# Nanobody design against UPF0292 protein Arcpr_1116

The target is UPF0292 protein Arcpr_1116 from Archaeoglobales.

Target sequence: MINYGDFIKALEELIERARDGAVVLVEGRRDVKALRELGVEGKILPISNIPRAKLIELVEGDVIILTDWDEKGERLKREIFEKLLSNGVVADVSIRRKIFSAVNVTEVEDLAKLVFKLHTHPRPL

Starting nanobody, numbered sequentially along the chain: QVQLVESGGGLVQPGRSLRLSCAASGYRSGNVIAAWYRQAPGKQRELVASITAVGTTNYADSVKGRFTISRDNGKNTVYLQMNSLKPEDTAVYYCNVMLSDYWGQGTQVTVSS

Modelled complex:
Amino acid sequence: MINYGDFIKALEELIERARDGAVVLVEGRRDVKALRELGVEGKILPISNIPRAKLIELVEGDVIILTDWDEKGERLKREIFEKLLSNGVVADVSIRRKIFSAVNVTEVEDLAKLVFKLHTHPRPL
Amino acid sequence: QVQLVESGGGLVQPGRSLRLSCAASGYRSGNVIAAWYRQAPGKQRELVASITAVGTTNYADSVKGRFTISRDNGKNTVYLQMNSLKPEDTAVYYCNVMLSDYWGQGTQVTVSS
């Protein structure tokens, strides 16, 4: 169901990478808001609001692709990954897999809500 | 390793106030989601209040309007201001950051007439 430990570890990795300068690519503005609620700092770019040519100008170095865990999100991940690779940037797609493999939600915008839900339910000591 | 130290509890009369503090150390993630929980004898631990990295708060219905969660800008410290205390608020209060598996000893709040 939910692998709580793996989820938290993956979120911490995301937060640390972003603090250390990684650019996080998400689908839309609601995803940015959700990641900010979780404490992800640094540069988070909503892909749907940025033309592809402009996107390449805005990223260099360490890039993480974090699109929704669905067919559309997978297609966007592949498209952006390949475009960045053609321009000499190898984006990280492993954090996306680590997060969504550990949980039962499929959208980045729902990750903050999931953490809130886990906080509101009692857990055994 | 993450360490959580709660403080500020005590024995008070109904209607009085207390301010709880939570110092978190060893946690590298910065300003992440934090929460206060409480556990009365024989009951399950329940959420009292939470605050996100951007300051969005949430409260249990039983404490709305009486309790305020806050955090220090740039510090790993979270507070719970508890006003108009009732005997039903008697519990050990715990803080937690981003669903940490570590829990401190908590701080006892006793409201007794």

All structures and binding effects described here are computed, and none has been tested by experiment.

Trial 1. With T52S in CDR2, predicted affinity rises sharply over the starting design. The binder's Thr52 lies against the target's Glu37 and Phe116, and serine keeps those contacts while adding a hydrogen bond to Glu37. Both side chains have a hydroxyl, so removing the methyl probably lets that group turn toward the carboxylate. T52S is carried forward.

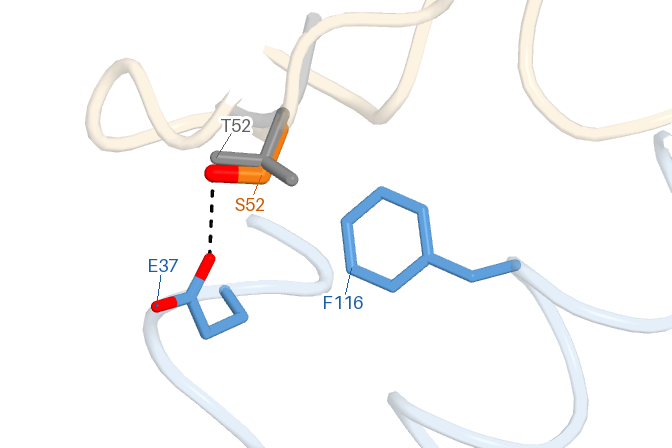
T52S beside Glu37 and Phe116, with the old side chain in gray, the new one in orange and target residues in blue. Each close-up shows one of several predicted models, with close polar atoms joined by dashes; the discussion ignores those that don't recur across predictions.

Trial 2. S29Y in CDR1 scores about level with the best design so far. The binder's Ser29 only grazes Glu12, Ile15, Glu16 and Arg19 on a target helix, whereas tyrosine rests against both glutamates. The ring fits, but added contact with this acidic surface brings no predicted benefit, and serine stays.

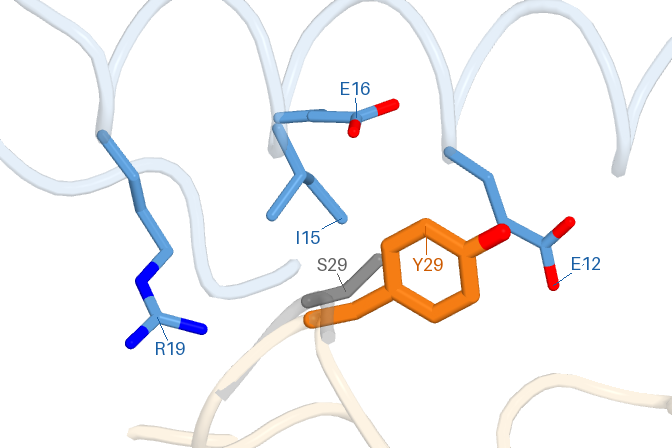
S29Y with target residues Glu12, Ile15, Glu16 and Arg19.

Trial 3. S29H in CDR1 and N58Q in CDR2 together give a clear predicted gain. The binder's His29 lies along the target's Glu12 and Glu16 and hydrogen bonds to the latter. Where Asn58 only brushes the target's Thr120, the longer Gln58 reaches Phe116, touching it and hydrogen bonding to its backbone. The binder's Ile33 meanwhile loses contact with the target's Leu38 and Phe116. Either new hydrogen bond could help, and this trial cannot separate them. Both mutations are kept.

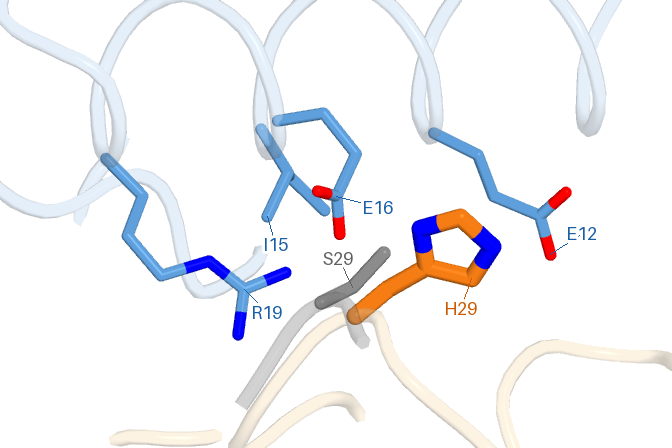
S29H with target residues Glu12, Ile15, Glu16 and Arg19.

Trial 4. I33P in CDR1 scores clearly above the best design so far. The binder's Ile33 touches the target's Val115 and His119, while proline sits against Leu38 and Val115. His119 gains a hydrogen bond from the binder's Tyr37 and contact with Ser50, and the binder's Met98 reaches the target's Leu11. Replacing the branched isoleucine may let the surfaces settle together more closely. Pro33 joins the design.

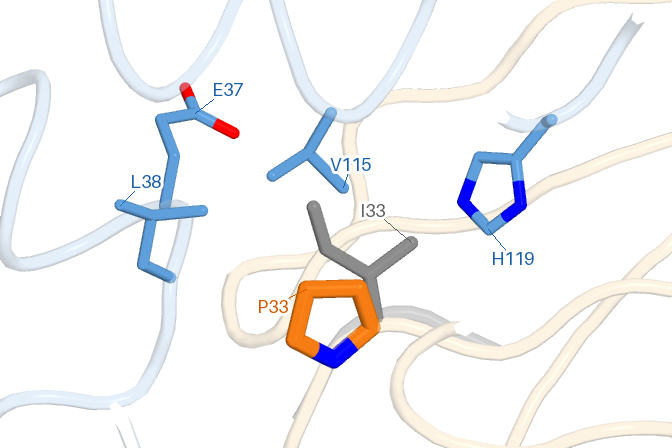
I33P with target residues Glu37, Leu38, Val115 and His119.

Trial 5. Predicted affinity is lower with S50T and T56V, both in CDR2. Thr50 keeps serine's contact with the target's His119 and adds Phe116. Valine resembles Thr56 in shape but has no hydroxyl, and it loses both the hydrogen bond to the target's Glu37 and the contact with Phe116. The hydrogen bonds from the binder's Ser52 and Gln58 also go. A weakened polar network is a plausible cause, though neither mutation is tested alone. Neither is kept.

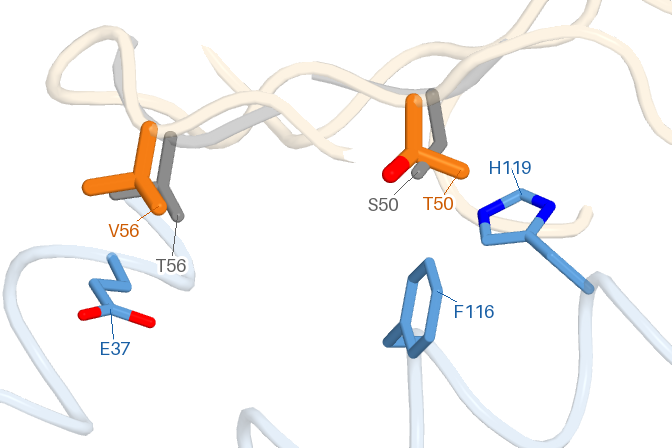
S50T and T56V with target residues Glu37, Phe116 and His119.

Trial 6. Q58E brings a predicted loss. The binder's Gln58 touches the target's Phe116 and hydrogen bonds to its backbone, but glutamate hardly meets that residue. The two side chains are nearly the same size, which points to chemistry: a carboxylate cannot donate a hydrogen bond to a backbone carbonyl as an amide can. Glutamine stays.

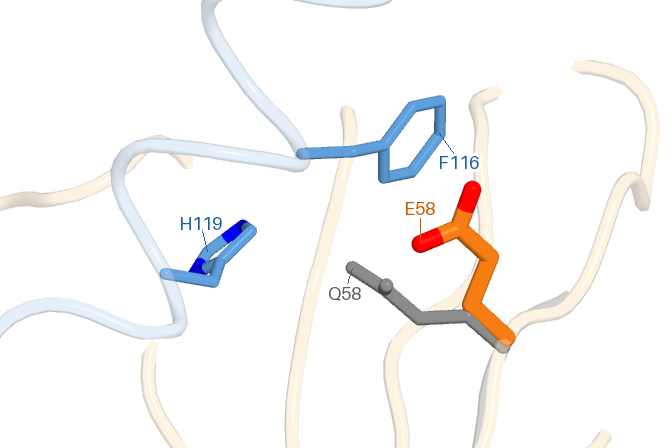
Q58E with target residues Phe116 and His119.

Trial 7. Q58N, which restores the starting residue, scores below the best design so far. Asparagine has the amide but is one methylene shorter, and it loses the target's Phe116, leaving only a faint contact with Thr120. Together with trial 6, this suggests that the position needs both a donor and enough reach, and that Gln58 contributed to the gain in trial 3. It is retained.

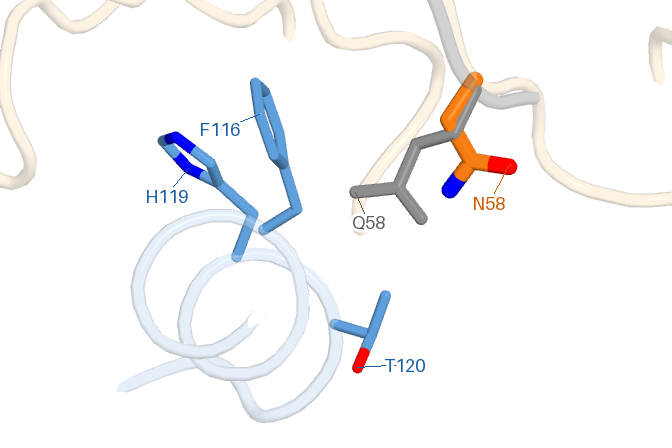
Q58N with target residues Phe116, His119 and Thr120.

Trial 8. With H29F and V32I in CDR1, predicted affinity falls steeply. His29 contacts the target's Glu12 and Glu16 and hydrogen bonds to Glu16 and, through the backbone, Arg19. Phe29 holds no stable contact, and Ile32, like valine, only skims the target's Ile15. The binder also loses the Tyr27 hydrogen bond to the target's Glu12 and the Pro33 contact with Val115. Since tyrosine fits at position 29 in trial 2, ring size alone is an unlikely cause; the lack of a polar group or the extra bulk at position 32 may displace the loop. Both mutations are dropped.

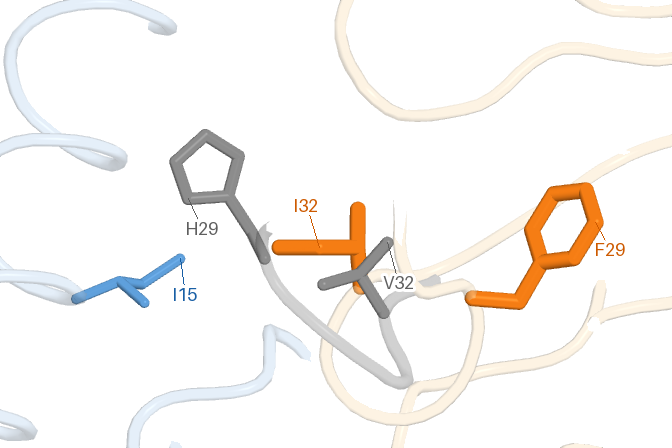
H29F and V32I near target residue Ile15, with the old binder laid onto the new pose.

Trial 9. P33E in CDR1 with S52K in CDR2 produces a large predicted loss. The binder can no longer be placed reliably, so there are no new contacts to interpret. Glutamate would bring a charge to the target's nonpolar Leu38 and Val115, and lysine may be too long for serine's place between Glu37 and Phe116, despite its complementary charge. Either could be responsible, and neither is adopted.

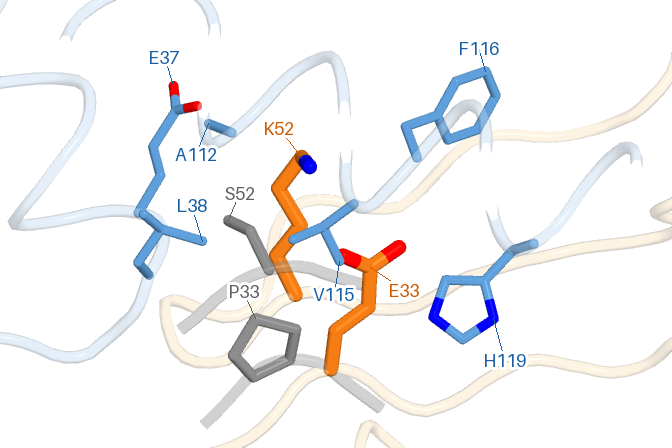
P33E and S52K with target residues Glu37, Leu38, Ala112, Val115, Phe116 and His119.

Trial 10. D101Q in CDR3 leaves predicted affinity essentially unchanged. The binder's Asp101 forms a salt bridge with the target's Arg123, and glutamine replaces it with simple contact. The charge pair seems to add little, perhaps because water competes for it on this target loop. Asp101 remains.

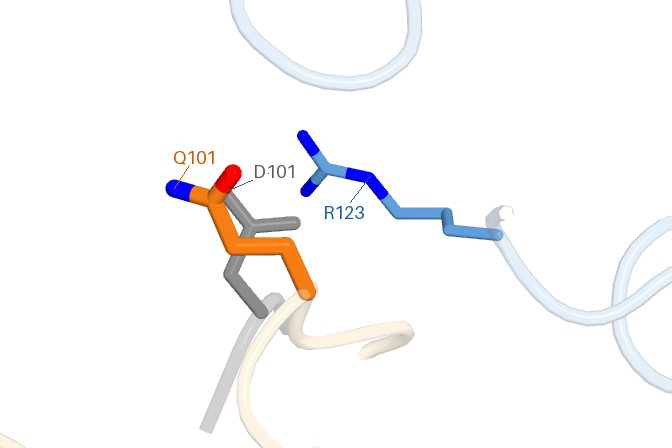
D101Q with target residue Arg123.

Trial 11. R28K in CDR1 scores much the same as the best design so far. Arginine and lysine both make a backbone hydrogen bond with the target's Arg19. The binder's side chain has no specific contact here, which probably explains why one basic residue can stand in for the other. Arg28 is left in place.

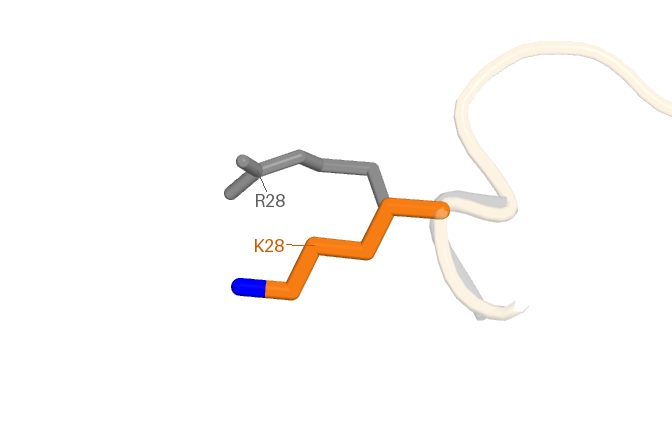
R28K, with no target residue close enough to be drawn.

Trial 12. Predicted affinity is far lower with L99N in CDR3. The binder's Leu99 nestles among the target's Ile8, Val115, Leu118 and His119. Asparagine gives up all of these for contact and a backbone hydrogen bond with the target's Tyr4. The binder's Leu47 and Ser50 also lose His119, and Gln58 loses its hydrogen bond. Leucine appears to be a hydrophobic anchor that a small polar amide cannot replace, and it stays.

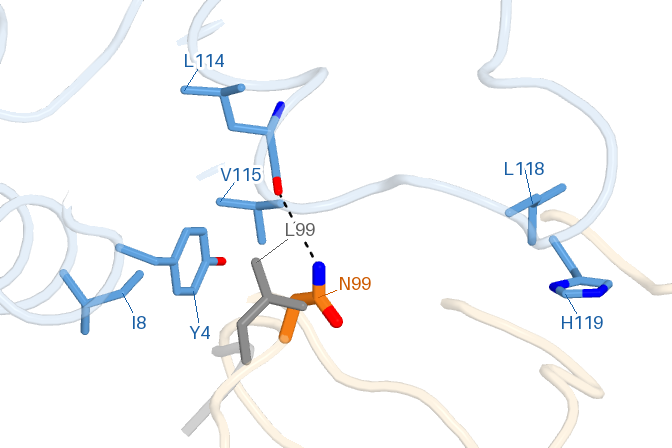
L99N with target residues Tyr4, Ile8, Leu114, Val115, Leu118 and His119.

Trial 13. T56Y scores far below the best design so far. The binder's Thr56 hydrogen bonds to the target's Glu37 and touches Phe116. Tyrosine instead lies against the target's Lys33 and Glu37 without that bond, and the binder's Ser52 loses its own bond to Glu37. As with valine in trial 5, the pattern suggests that this site needs a hydroxyl close to the backbone; tyrosine's sits at the far end of a ring. Threonine is kept.

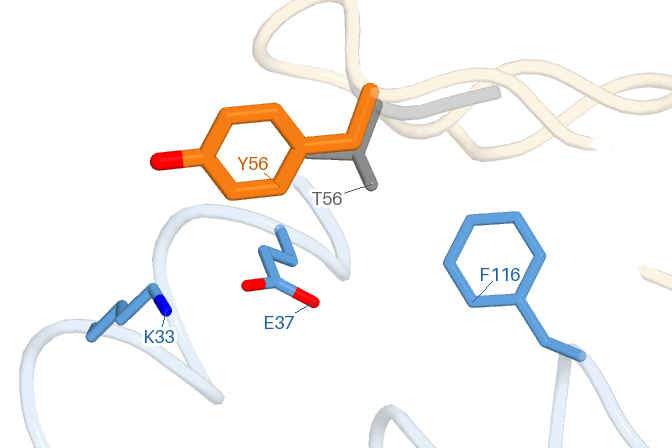
T56Y with target residues Lys33, Glu37 and Phe116.

Trial 14. H29Y makes no real difference to predicted affinity. Tyrosine gives up histidine's hydrogen bonds with the target's Glu16 and Arg19, but keeps contact with Glu12 and Glu16 and adds Ile15. The binder's Arg28 also forms a salt bridge with Glu16. These changes may offset each other, so histidine's bonds appear replaceable. His29 remains.

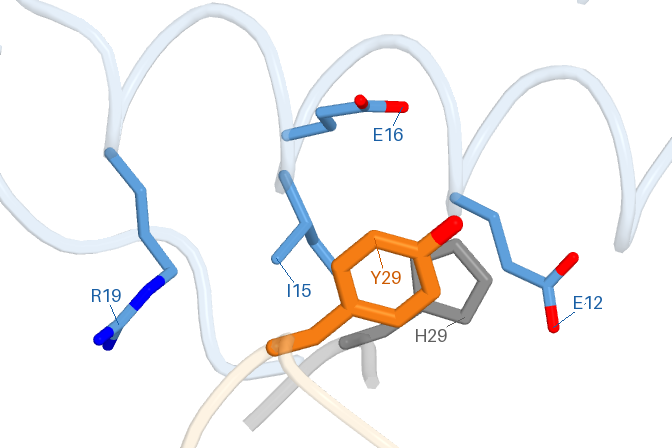
H29Y with target residues Glu12, Ile15, Glu16 and Arg19.

Trial 15. With S52Y, predicted affinity falls a long way. Tyrosine abandons serine's hydrogen bond to the target's Glu37, touching Val115 and Phe116 and bonding to the Phe116 backbone instead. The binder's Gln58 loses its bond to that backbone, and its Tyr37 loses one to the target's His119. The ring seems to make its contacts at its neighbors' expense. Ser52 stays, consistent with a site where even threonine is less favorable.

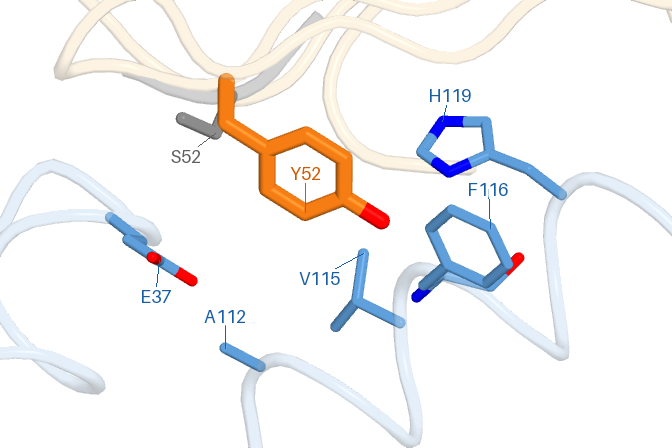
S52Y with target residues Glu37, Ala112, Val115, Phe116 and His119.

Trial 16. S52N and A53K in CDR2 together score far below the best design so far. The modeled binding position becomes uncertain, so the explanation is tentative. Both original residues hydrogen bond to the target's Glu37, Ser52 through its hydroxyl and Ala53 backbone to backbone. Larger side chains could disrupt that close approach, but their separate effects are unknown. Neither is carried forward.

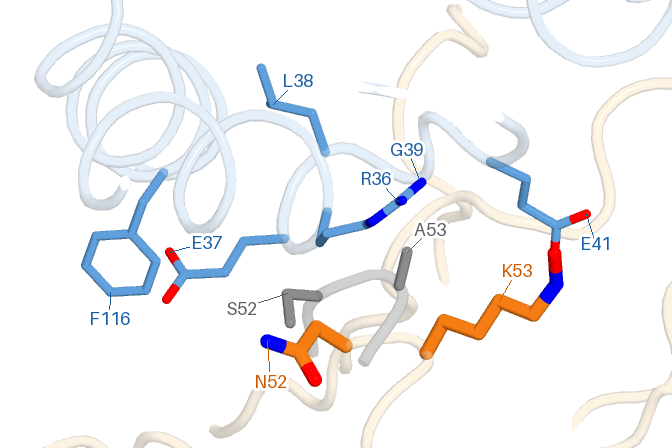
S52N and A53K with target residues Arg36, Glu37, Leu38, Gly39, Glu41 and Phe116.

Trial 17. Y27R in CDR1 and A53L in CDR2 give a large predicted loss. Again, no trustworthy arrangement of the complex emerges. Arginine replaces a tyrosine that hydrogen bonds to the target's Glu12, and leucine adds bulk where the binder's backbone meets the target's Glu37. This trial and the previous one both enlarge Ala53, which hints at limited room, but each includes another mutation. Tyr27 and Ala53 are retained.

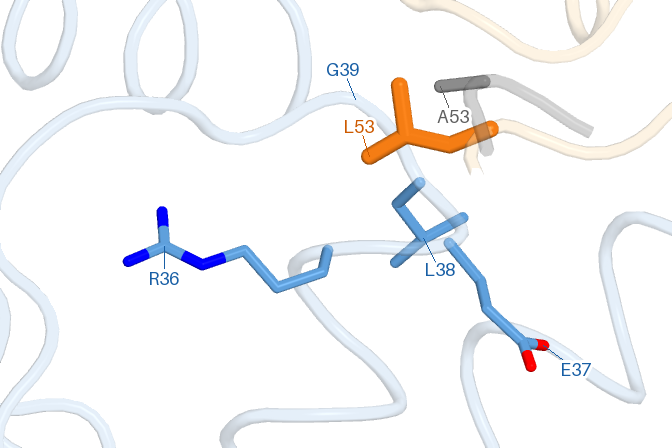
A53L with target residues Arg36, Glu37, Leu38 and Gly39.

Trial 18. Predicted affinity holds steady with P33M. Methionine keeps proline's contacts with the target's Leu38 and Val115 and adds Phe116. The binder's Gln39 and Gln44 reach the target's Leu125 and Pro122, respectively, while its Tyr37 loses a hydrogen bond to His119. Since a flexible side chain does about as well, the gain in trial 4 probably reflects nonpolar fit more than proline's rigidity. Pro33 stays.

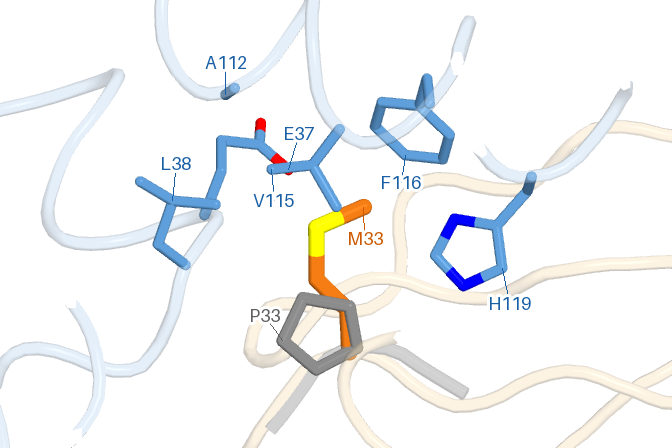
P33M with target residues Glu37, Leu38, Ala112, Val115, Phe116 and His119.

The best design overall is the one from trial 4, carrying S29H, I33P, T52S and N58Q. Its predicted affinity is far higher than the starting nanobody's, and its interface is modeled with confidence.

Final sequence: QVQLVESGGGLVQPGRSLRLSCAASGYRHGNVPAAWYRQAPGKQRELVASISAVGTTQYADSVKGRFTISRDNGKNTVYLQMNSLKPEDTAVYYCNVMLSDYWGQGTQVTVSS

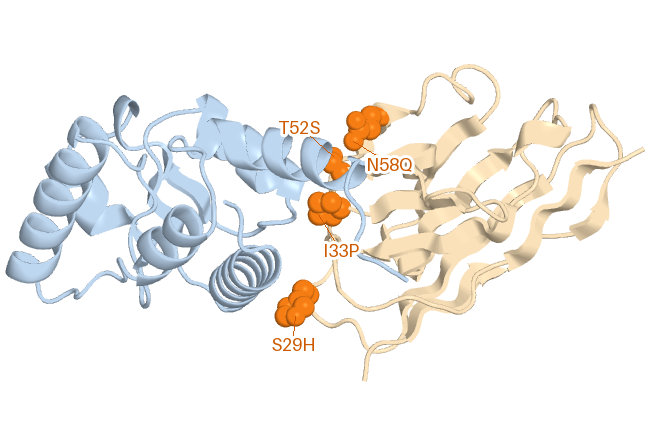
The final complex, with the target in pale blue, the binder in pale orange and side chains that differ from the start as orange spheres.

Against this target, the predictions favor a hydrophobic anchor alongside closely fitted hydrogen bonds. The binder's Leu99 fills the patch formed by the target's Ile8, Val115, Leu118 and His119, and a nonpolar residue at binder position 33, proline or methionine, covers Leu38 and Val115. Around the target's Glu37, the preferred binder residues are small: hydroxyl-bearing Ser52 and Thr56, with Ala53 making a backbone bond. Position 58 favors glutamine, a donor long enough to reach the backbone of the target's Phe116. The binder's framework Tyr37 and Leu47 hold the target's His119, though neither is varied here.

The predictions are more permissive at binder positions 28, 29 and 101, which accept lysine, tyrosine and glutamine, respectively, without gain. They disfavor asparagine in place of the anchor, tyrosine at 52 or 56, and a shorter or acidic side chain at 58. Charge at 33, phenylalanine at 29 and bulk at 53 also warrant caution, although that evidence comes only from paired mutations.